Nanobody substitutions against archaeal ribosomal protein L18e

A phenylalanine on a short helix near the N-terminus of the target, the archaeal 50S ribosomal protein L18e, offers a binder a large nonpolar ring to gather around. The binder here is a 126-residue nanobody. All structures and outcomes below come from a structural model, and though plausible, they remain untested predictions.

Target sequence: MKDSFATAVTEELQRAGRGKDAKFLGNISRLMSKPRKNLASVNLAKLDRITKKGEVVVVPGKLLGTGLLAHKLEIYSFGASKAAVEGVEKAGGSISPILELVKKHPKGTGVRIIK

Starting nanobody: QVQLVESGGGLVQAGDSLRLSCAASGRTFKFFASGWFRQALGKEREFVAVILSSSDITYYTDSVKGRFTISRDNAKNTVYLQMNSLKPEDTAVYYCARLLTYGIPLDEINDEDAYWGQGTQVTVSS

The predicted pose of the binder on its target:
Amino acid sequence: MKDSFATAVTEELQRAGRGKDAKFLGNISRLMSKPRKNLASVNLAKLDRITKKGEVVVVPGKLLGTGLLAHKLEIYSFGASKAAVEGVEKAGGSISPILELVKKHPKGTGVRIIK
Amino acid sequence: QVQLVESGGGLVQAGDSLRLSCAASGRTFKFFASGWFRQALGKEREFVAVILSSSDITYYTDSVKGRFTISRDNAKNTVYLQMNSLKPEDTAVYYCARLLTYGIPLDEINDEDAYWGQGTQVTVSS
């Protein structure tokens, strides 16, 4: 069961996704509406294997630090472990809270969703 | 490395106010939320207050609602806890935290999900 903190974040994404050109944010909100146990869990090894340098990625769940990421990514997630943050930063990339998608990538053009 | 420096604790009388501050320094990456937790002697650490990094959404544990206010100054990388109408029950070590997740219940946050300060003692005498 999601607590009201996570629910408030998901509802803010849903609100932002009601615009004419904001289907992407609505889709992200729907993915985040799953029970906590069903949310995505993605580690650095998987990201390294399936992405290329410079991509913009959304993880609708938690990013885990297992493995090595050897290239730069711009990542948005619902959560991350300390090891994941450090691994992404060491590769020259960034992790941001998923709520920042509203300002940074509202239409989702070129953004990959990885789960 | 991220370093969190807490200040503002001390010994006060019931009914007094204190303002805690927590400045973040070192490597900067975006946090998801900032918060205060406290641990009284012989008890488990408990959630006190949290504020999201990119909005004004706040949450408080029931025992401090209406008395405590969390706020932030993004230019200074600092988070504040204004504590009014202090009671002896508020006596605890107060820990500042920068959270890396929205999706874990606040009473389940552990060391991998946050960066923690060293704590500042608040003691409220009756």

Numbering runs sequentially along each chain, without an antibody scheme. At the start, the nanobody's Ala33, Val50, Leu52, Tyr59 and Tyr102 surround that ring, the target's Phe5, while CDR3 forms backbone hydrogen bonds with the target's Phe78, Ala80 and Lys82. Each variant is built on and compared with the reference, the best design so far. Substitutions are always in the nanobody.

The first variant has asparagine in place of Thr101 and tyrosine in place of Gly103, both in CDR3, and predicted affinity rises. The glycine only brushes the target, whereas the tyrosine rests against its Leu39, Lys62, Phe78 and Gly79. Position 101 stays in marginal contact. A ring covering surface that glycine leaves bare is the likely explanation, though the two changes are not separated. Both enter the reference.

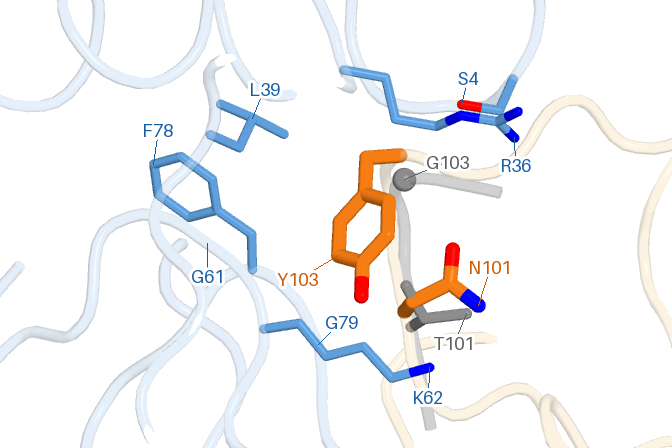
Tyr103 and Asn101 replace glycine and threonine near the target's Leu39, Lys62, Phe78 and Gly79, with old side chains gray, new ones orange and target residues blue. Each close-up shows one of several predicted models, with close polar atoms joined by dashes; the description keeps to bonds found in a majority of the models.

With valine in place of Thr28 in CDR1 and glutamate in place of Ile57 in CDR2, predicted affinity holds about level. Either residue at 28 just grazes the target's Glu89. The glutamate gives up isoleucine's contact with the target's Ala8, which seems to cost little. The reference stands.

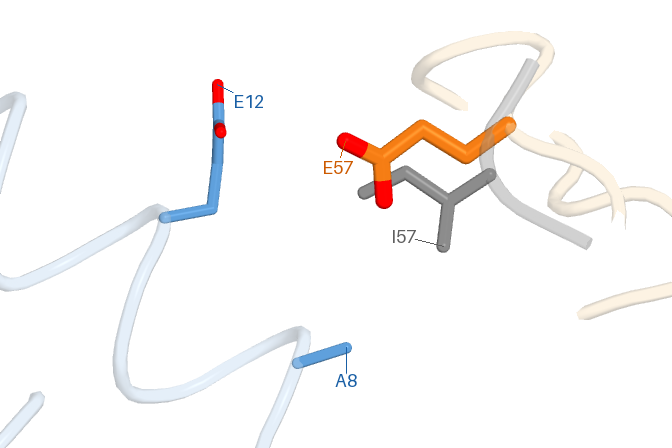
Glutamate replaces Ile57 near the target's Ala8 and Glu12.

Arginine in place of Thr28, with glutamate in place of Tyr115 in CDR3, ties by the score and is not kept. The arginine forms no salt bridge with the target's Glu89. Glu115 lies against the target's Lys82 as the tyrosine does, so a ring appears dispensable there, at least when its replacement complements the lysine's charge.

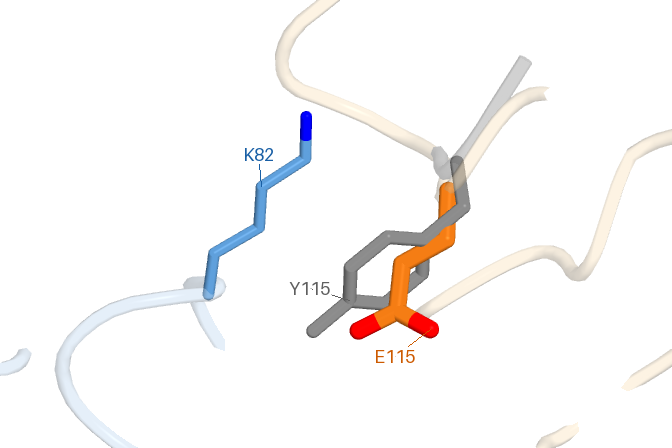
Glutamate replaces Tyr115 beside the target's Lys82.

Next come alanine in place of Leu100 and arginine in place of Tyr103, both in CDR3. Predicted affinity falls sharply. Ala100 keeps the backbone hydrogen bond to the target's Ala80 but is too short to lean on its Lys82. Arg103 leaves the target's Lys62, Phe78 and Gly79 and hydrogen bonds around its Lys34 and Arg36. Those bonds probably cannot repay the lost packing, and a positive charge may sit poorly among basic neighbours.

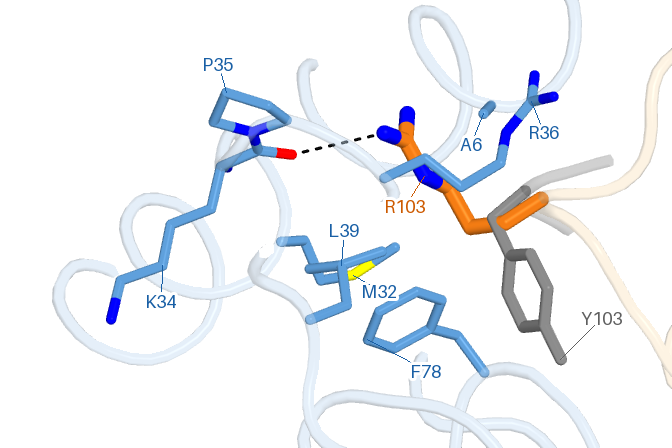
Arginine replaces Tyr103 near the target's Lys34, Arg36, Leu39 and Phe78.

A variant with histidine in place of Phe31 in CDR1 and glutamine in place of Tyr115 is inferior by the score. Both rings at 31 only skim the target's Pro97, but the glutamine mostly lets go of its Lys82. That loss, along with the nanobody's Lys30 slipping off Pro97, may account for the drop.

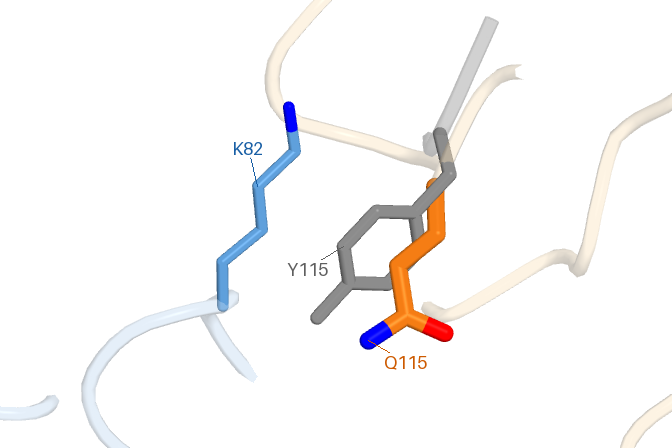
Glutamine replaces Tyr115 next to the target's Lys82.

Valine in place of Ile104 and tryptophan in place of Ile109, both in CDR3, make predicted affinity rise. Position 104 shifts from the edge of the target's Arg36 toward its Ser4 and Phe5, and the tryptophan just reaches Phe5, where isoleucine has no lasting contact. The nanobody's Glu108 loses its salt bridge to Arg36. Such light contacts explain little, but the loop may settle better around Phe5. This becomes the reference.

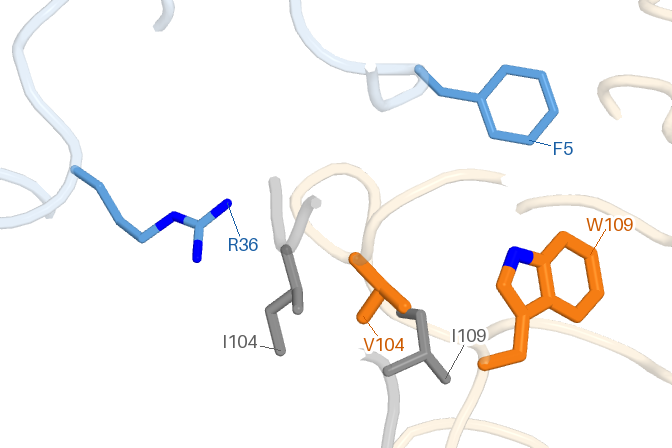
Val104 and Trp109 replace two isoleucines, shown with the target's Phe5 and Arg36.

Tyrosine in place of Phe32 in CDR1 and isoleucine in place of Leu52 in CDR2 leave predicted affinity essentially unchanged. The tyrosine covers the same target patch, Ser77 to Gly79 plus Ser96 and Pro97, and adds hydrogen bonds to both serines. Ile52 keeps the target's Phe5 but loses its Val9. The new bonds may only repay the cost of taking a hydroxyl out of water. Neither change is adopted here.

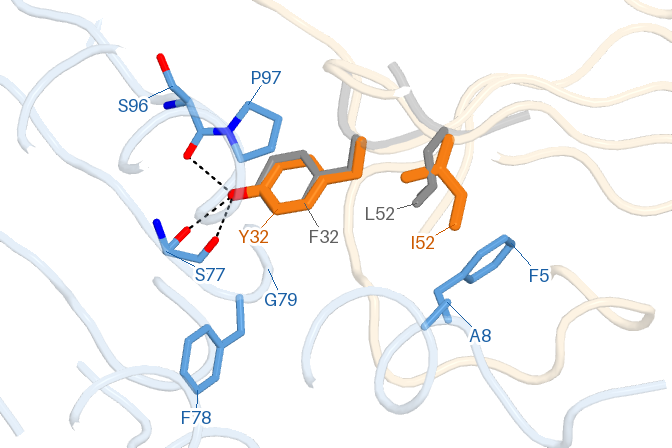
Tyr32 and Ile52 replace phenylalanine and leucine near the target's Phe5, Ser77, Phe78, Ser96 and Pro97.

When alanine in place of Pro105 in CDR3 accompanies glutamine in place of Tyr115, predicted affinity falls steeply. The proline's faint contact with the target's Lys2 to Ser4 disappears, and the glutamine again fails to hold its Lys82. In CDR2, Ser54 also loses its hydrogen bond to the target's Glu100. Glutamine at 115 is suspect, having featured in an earlier loss, though removing proline could also loosen the loop.

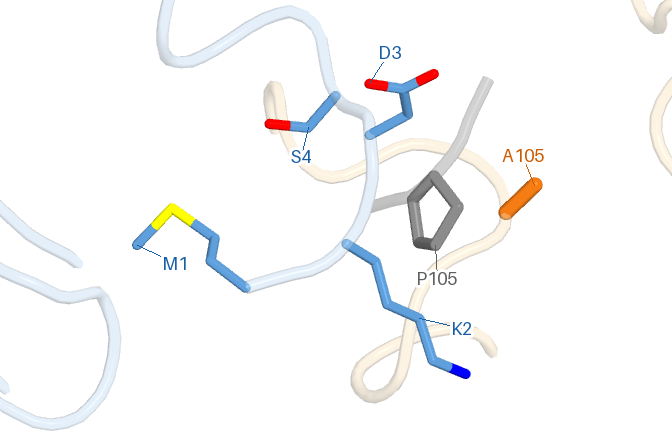
Alanine replaces Pro105 near the target's Met1 to Ser4.

Asparagine in place of Ser54 and leucine in place of Tyr115 give an inferior design by the score. The serine fits against the target's Leu99 and hydrogen bonds to its Glu100, and the longer asparagine does neither. Leu115 still meets the target's Lys82, but the backbone bond from the nanobody's Ala114 to that lysine goes. Either loss could matter.

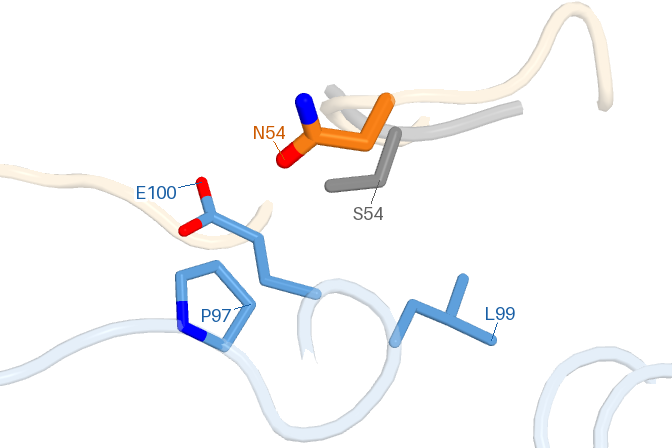
Asparagine replaces Ser54 near the target's Pro97, Leu99 and Glu100.

With phenylalanine in place of Tyr102 and serine in place of Asp111, both in CDR3, predicted affinity falls a long way. Ser111 preserves the backbone bond to the target's Lys82. Phe102 keeps the target's Val9, Phe78, Pro97 and Ile98, but loses Phe5, Met32 and the backbone bonds to Ser4, Phe5 and Ala6. The hydroxyl may help seat the loop, although removing a negative charge near a lysine could hurt too.

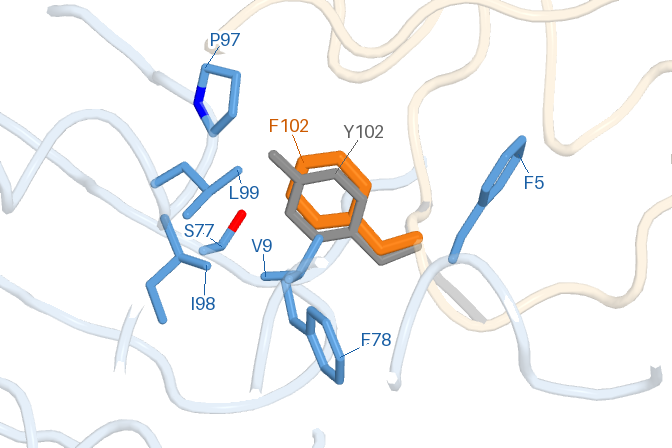
Phenylalanine replaces Tyr102 among the target's Phe5, Val9, Phe78, Pro97 and Ile98.

Proline in place of Tyr103, together with isoleucine in place of Val104, is far inferior by the score. The tyrosine in this reference spans the target's Ala6, Met32, Arg36, Leu39 and Phe78, while proline meets only Phe5, and Ile104 makes no sustained contact. The nanobody's Tyr102 and Leu106 also lose backbone bonds to the target's N-terminal segment, suggesting that proline distorts the loop as well as removing a ring.

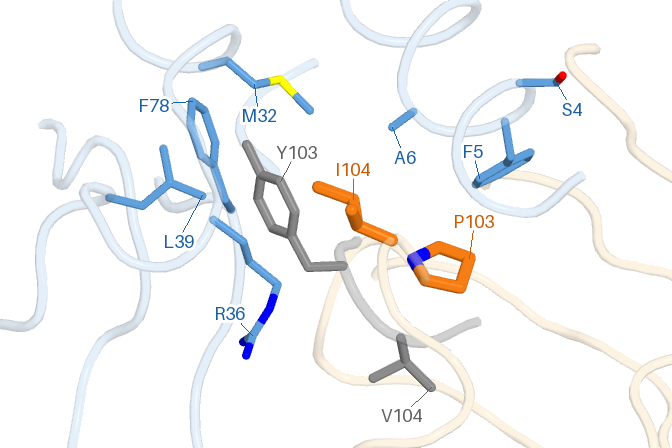
Pro103 and Ile104 replace tyrosine and valine near the target's Phe5, Ala6, Met32, Leu39 and Phe78.

The next variant has isoleucine in place of Leu52 and isoleucine in place of Leu100. Predicted affinity rises. Both keep their target partners, Phe5 and Val9 for position 52 and Ala80 and Lys82 for position 100. Nearby, the nanobody's Asn101 gains the target's Lys62 and Tyr103 gains Gly61, while Tyr102 sheds some contacts. Isoleucine branches close to the backbone and may favor an extended conformation at 100, but the contacts do not settle the cause. Both substitutions are carried forward.

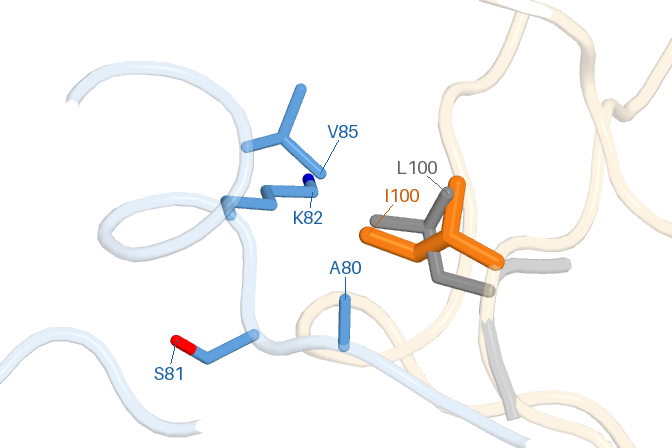
Isoleucine replaces Leu100 beside the target's Ala80, Ser81, Lys82 and Val85.

Alanine in place of Pro105 and isoleucine in place of Leu106 in CDR3 produce no clear change in predicted affinity, so the reference remains. Position 105 stays peripheral. Ile106 retains the target's Ser4 and Phe5, trading contact with Lys2 for a backbone bond to Asp3. Alanine is tolerated here, which casts further suspicion on Gln115 in their earlier pairing.

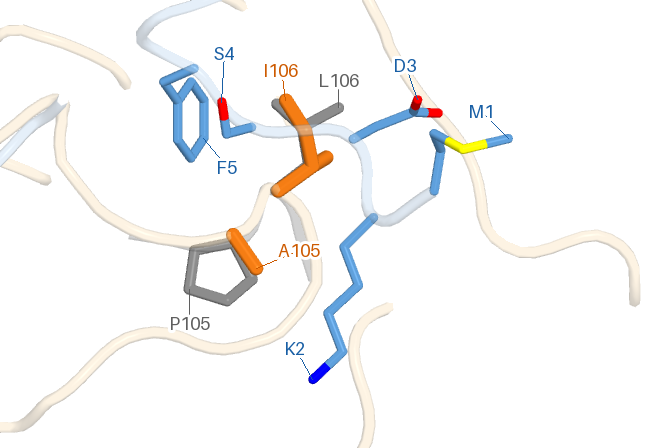
Ala105 and Ile106 replace proline and leucine along the target's Met1 to Phe5.

A design with methionine in place of Lys30 in CDR1 and tryptophan in place of Tyr59 in CDR2 is comparable by the score. Methionine adds the target's Pro97 to the existing contact with Glu100. Tryptophan lies against the target's Asp3, Phe5 and Ala8, where tyrosine only skirts the surface. The extra contact brings no evident gain, and neither is retained.

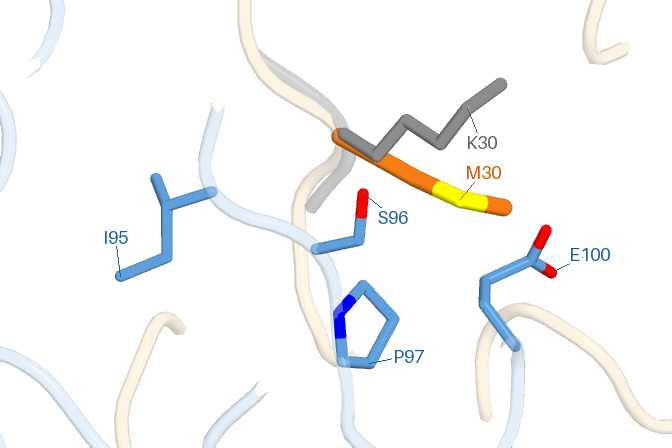
Methionine replaces Lys30 near the target's Pro97 and Glu100.

Predicted affinity also stays level with asparagine in place of Arg27 in CDR1 and threonine in place of Asn101. Both residues at 27 hardly reach the target's Glu89, and the threonine gives up close contact with its Lys62 and Gly79. The reference is unchanged. Since restoring threonine seems harmless, Tyr103 looks the likelier source of the first variant's gain.

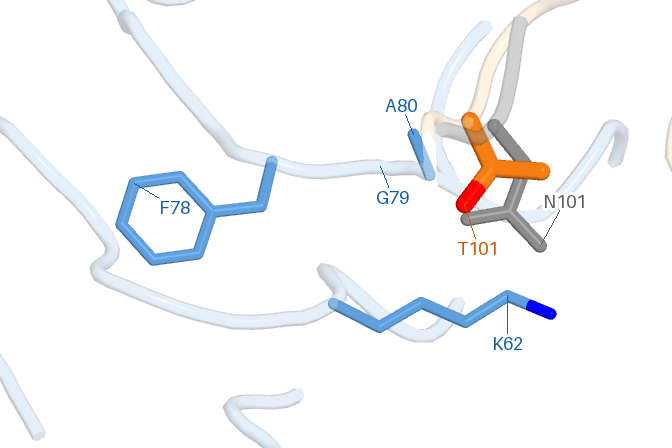
Threonine replaces Asn101 near the target's Lys62, Phe78, Gly79 and Ala80.

Lysine in place of Arg27 and tyrosine in place of Phe32 draw even by the score and are set aside. The lysine stays at the fringe of the target's Glu89. Tyr32 again hydrogen bonds to the target's Ser77 and Ser96 without a net benefit, so the ring itself seems to be what this patch needs.

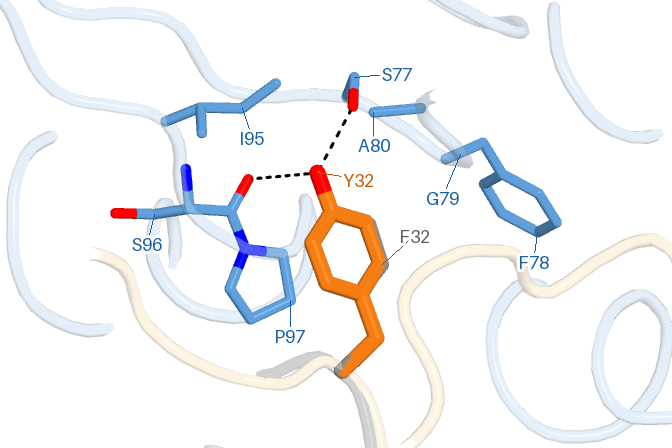
Tyrosine replaces Phe32 against the target's Ser77 to Gly79, Ser96 and Pro97.

For leucine in place of Ile100 and glycine in place of Ala114 in CDR3, predicted affinity falls markedly. Both keep their backbone bonds, to the target's Ala80 and Lys82 respectively, and leucine even adds its Val85. However, the nanobody's Asn101 loses the target's Lys62 and Tyr102 loses Phe5. Leucine serves in earlier references, so glycine's added flexibility may well contribute to so large a drop.

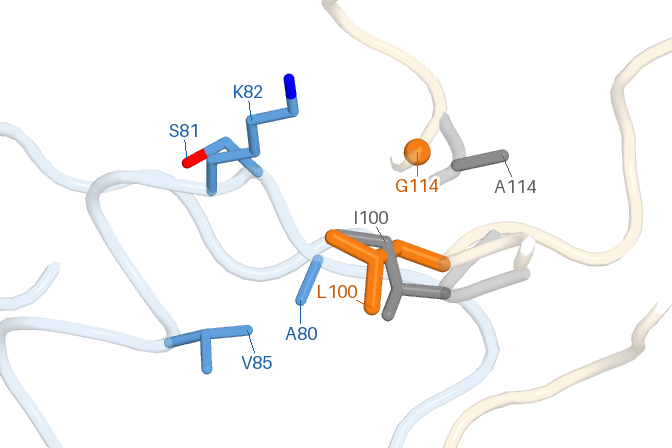
Leu100 and Gly114 replace isoleucine and alanine near the target's Ala80, Lys82 and Val85.

Glutamate in place of Tyr59 and isoleucine in place of Asn101 prove far inferior by the score. The glutamate gains a hydrogen bond to the target's Ser4. Ile101 keeps the target's Gly79 but loses Lys62, and the neighbouring Ile100 loses its backbone bond to Ala80. Threonine also gives up Lys62 without harm, so the broken backbone pairing, or a charge near the target's Phe5, is the more plausible cause.

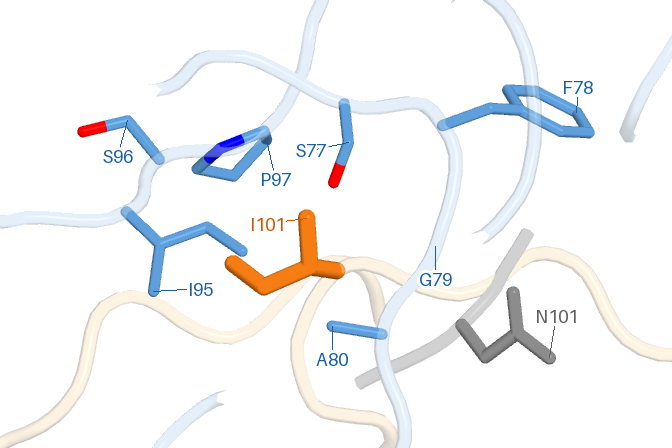
Isoleucine replaces Asn101 near the target's Phe78, Gly79 and Ala80, with the old binder overlaid on the new pose.

The best design overall carries Ile52, Ile100, Asn101, Tyr103, Val104 and Trp109. It is far superior to the start by the score, and its interface is modelled with confidence.

Final nanobody: QVQLVESGGGLVQAGDSLRLSCAASGRTFKFFASGWFRQALGKEREFVAVIISSSDITYYTDSVKGRFTISRDNAKNTVYLQMNSLKPEDTAVYYCARLINYYVPLDEWNDEDAYWGQGTQVTVSS

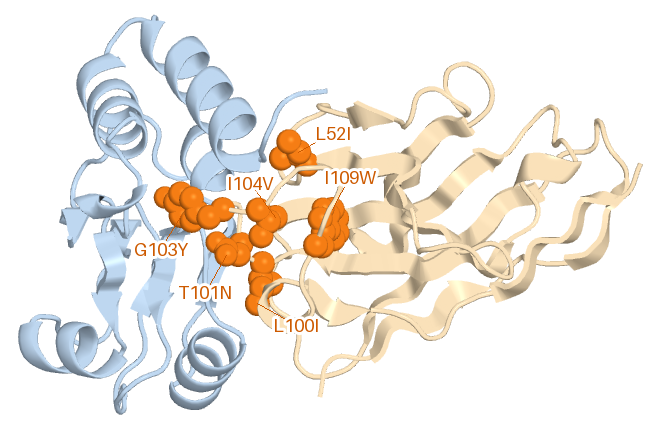
The final complex shows the target in pale blue, the nanobody in pale orange and side chains that differ from the start as orange spheres.

The predictions favor a nonpolar collar around the target's Phe5, supplied here by nanobody positions 33, 50, 52, 99, 102, 104, 106 and 109. They favor three rings around the target's Phe78: phenylalanine or tyrosine at 32, and tyrosines at 102 and 103. Along the target's Ala80 to Lys82, they favor intact backbone hydrogen bonds, isoleucine at 100, a small polar residue at 101, and a side chain at 115 that stays against the lysine. A small serine at 54 suits the target's Glu100, while positions 27 and 28 appear permissive.

The predictions argue against arginine or proline at 103, phenylalanine at 102, glutamine at 115, alanine at 100, isoleucine at 101 and glycine at 114, with the caution that each is tested alongside another substitution. Extra hydrogen bonds or peripheral contacts do little for predicted affinity, and designs fare best when CDR3 keeps its seat between the target's Phe5 and its Phe78 to Lys82 segment.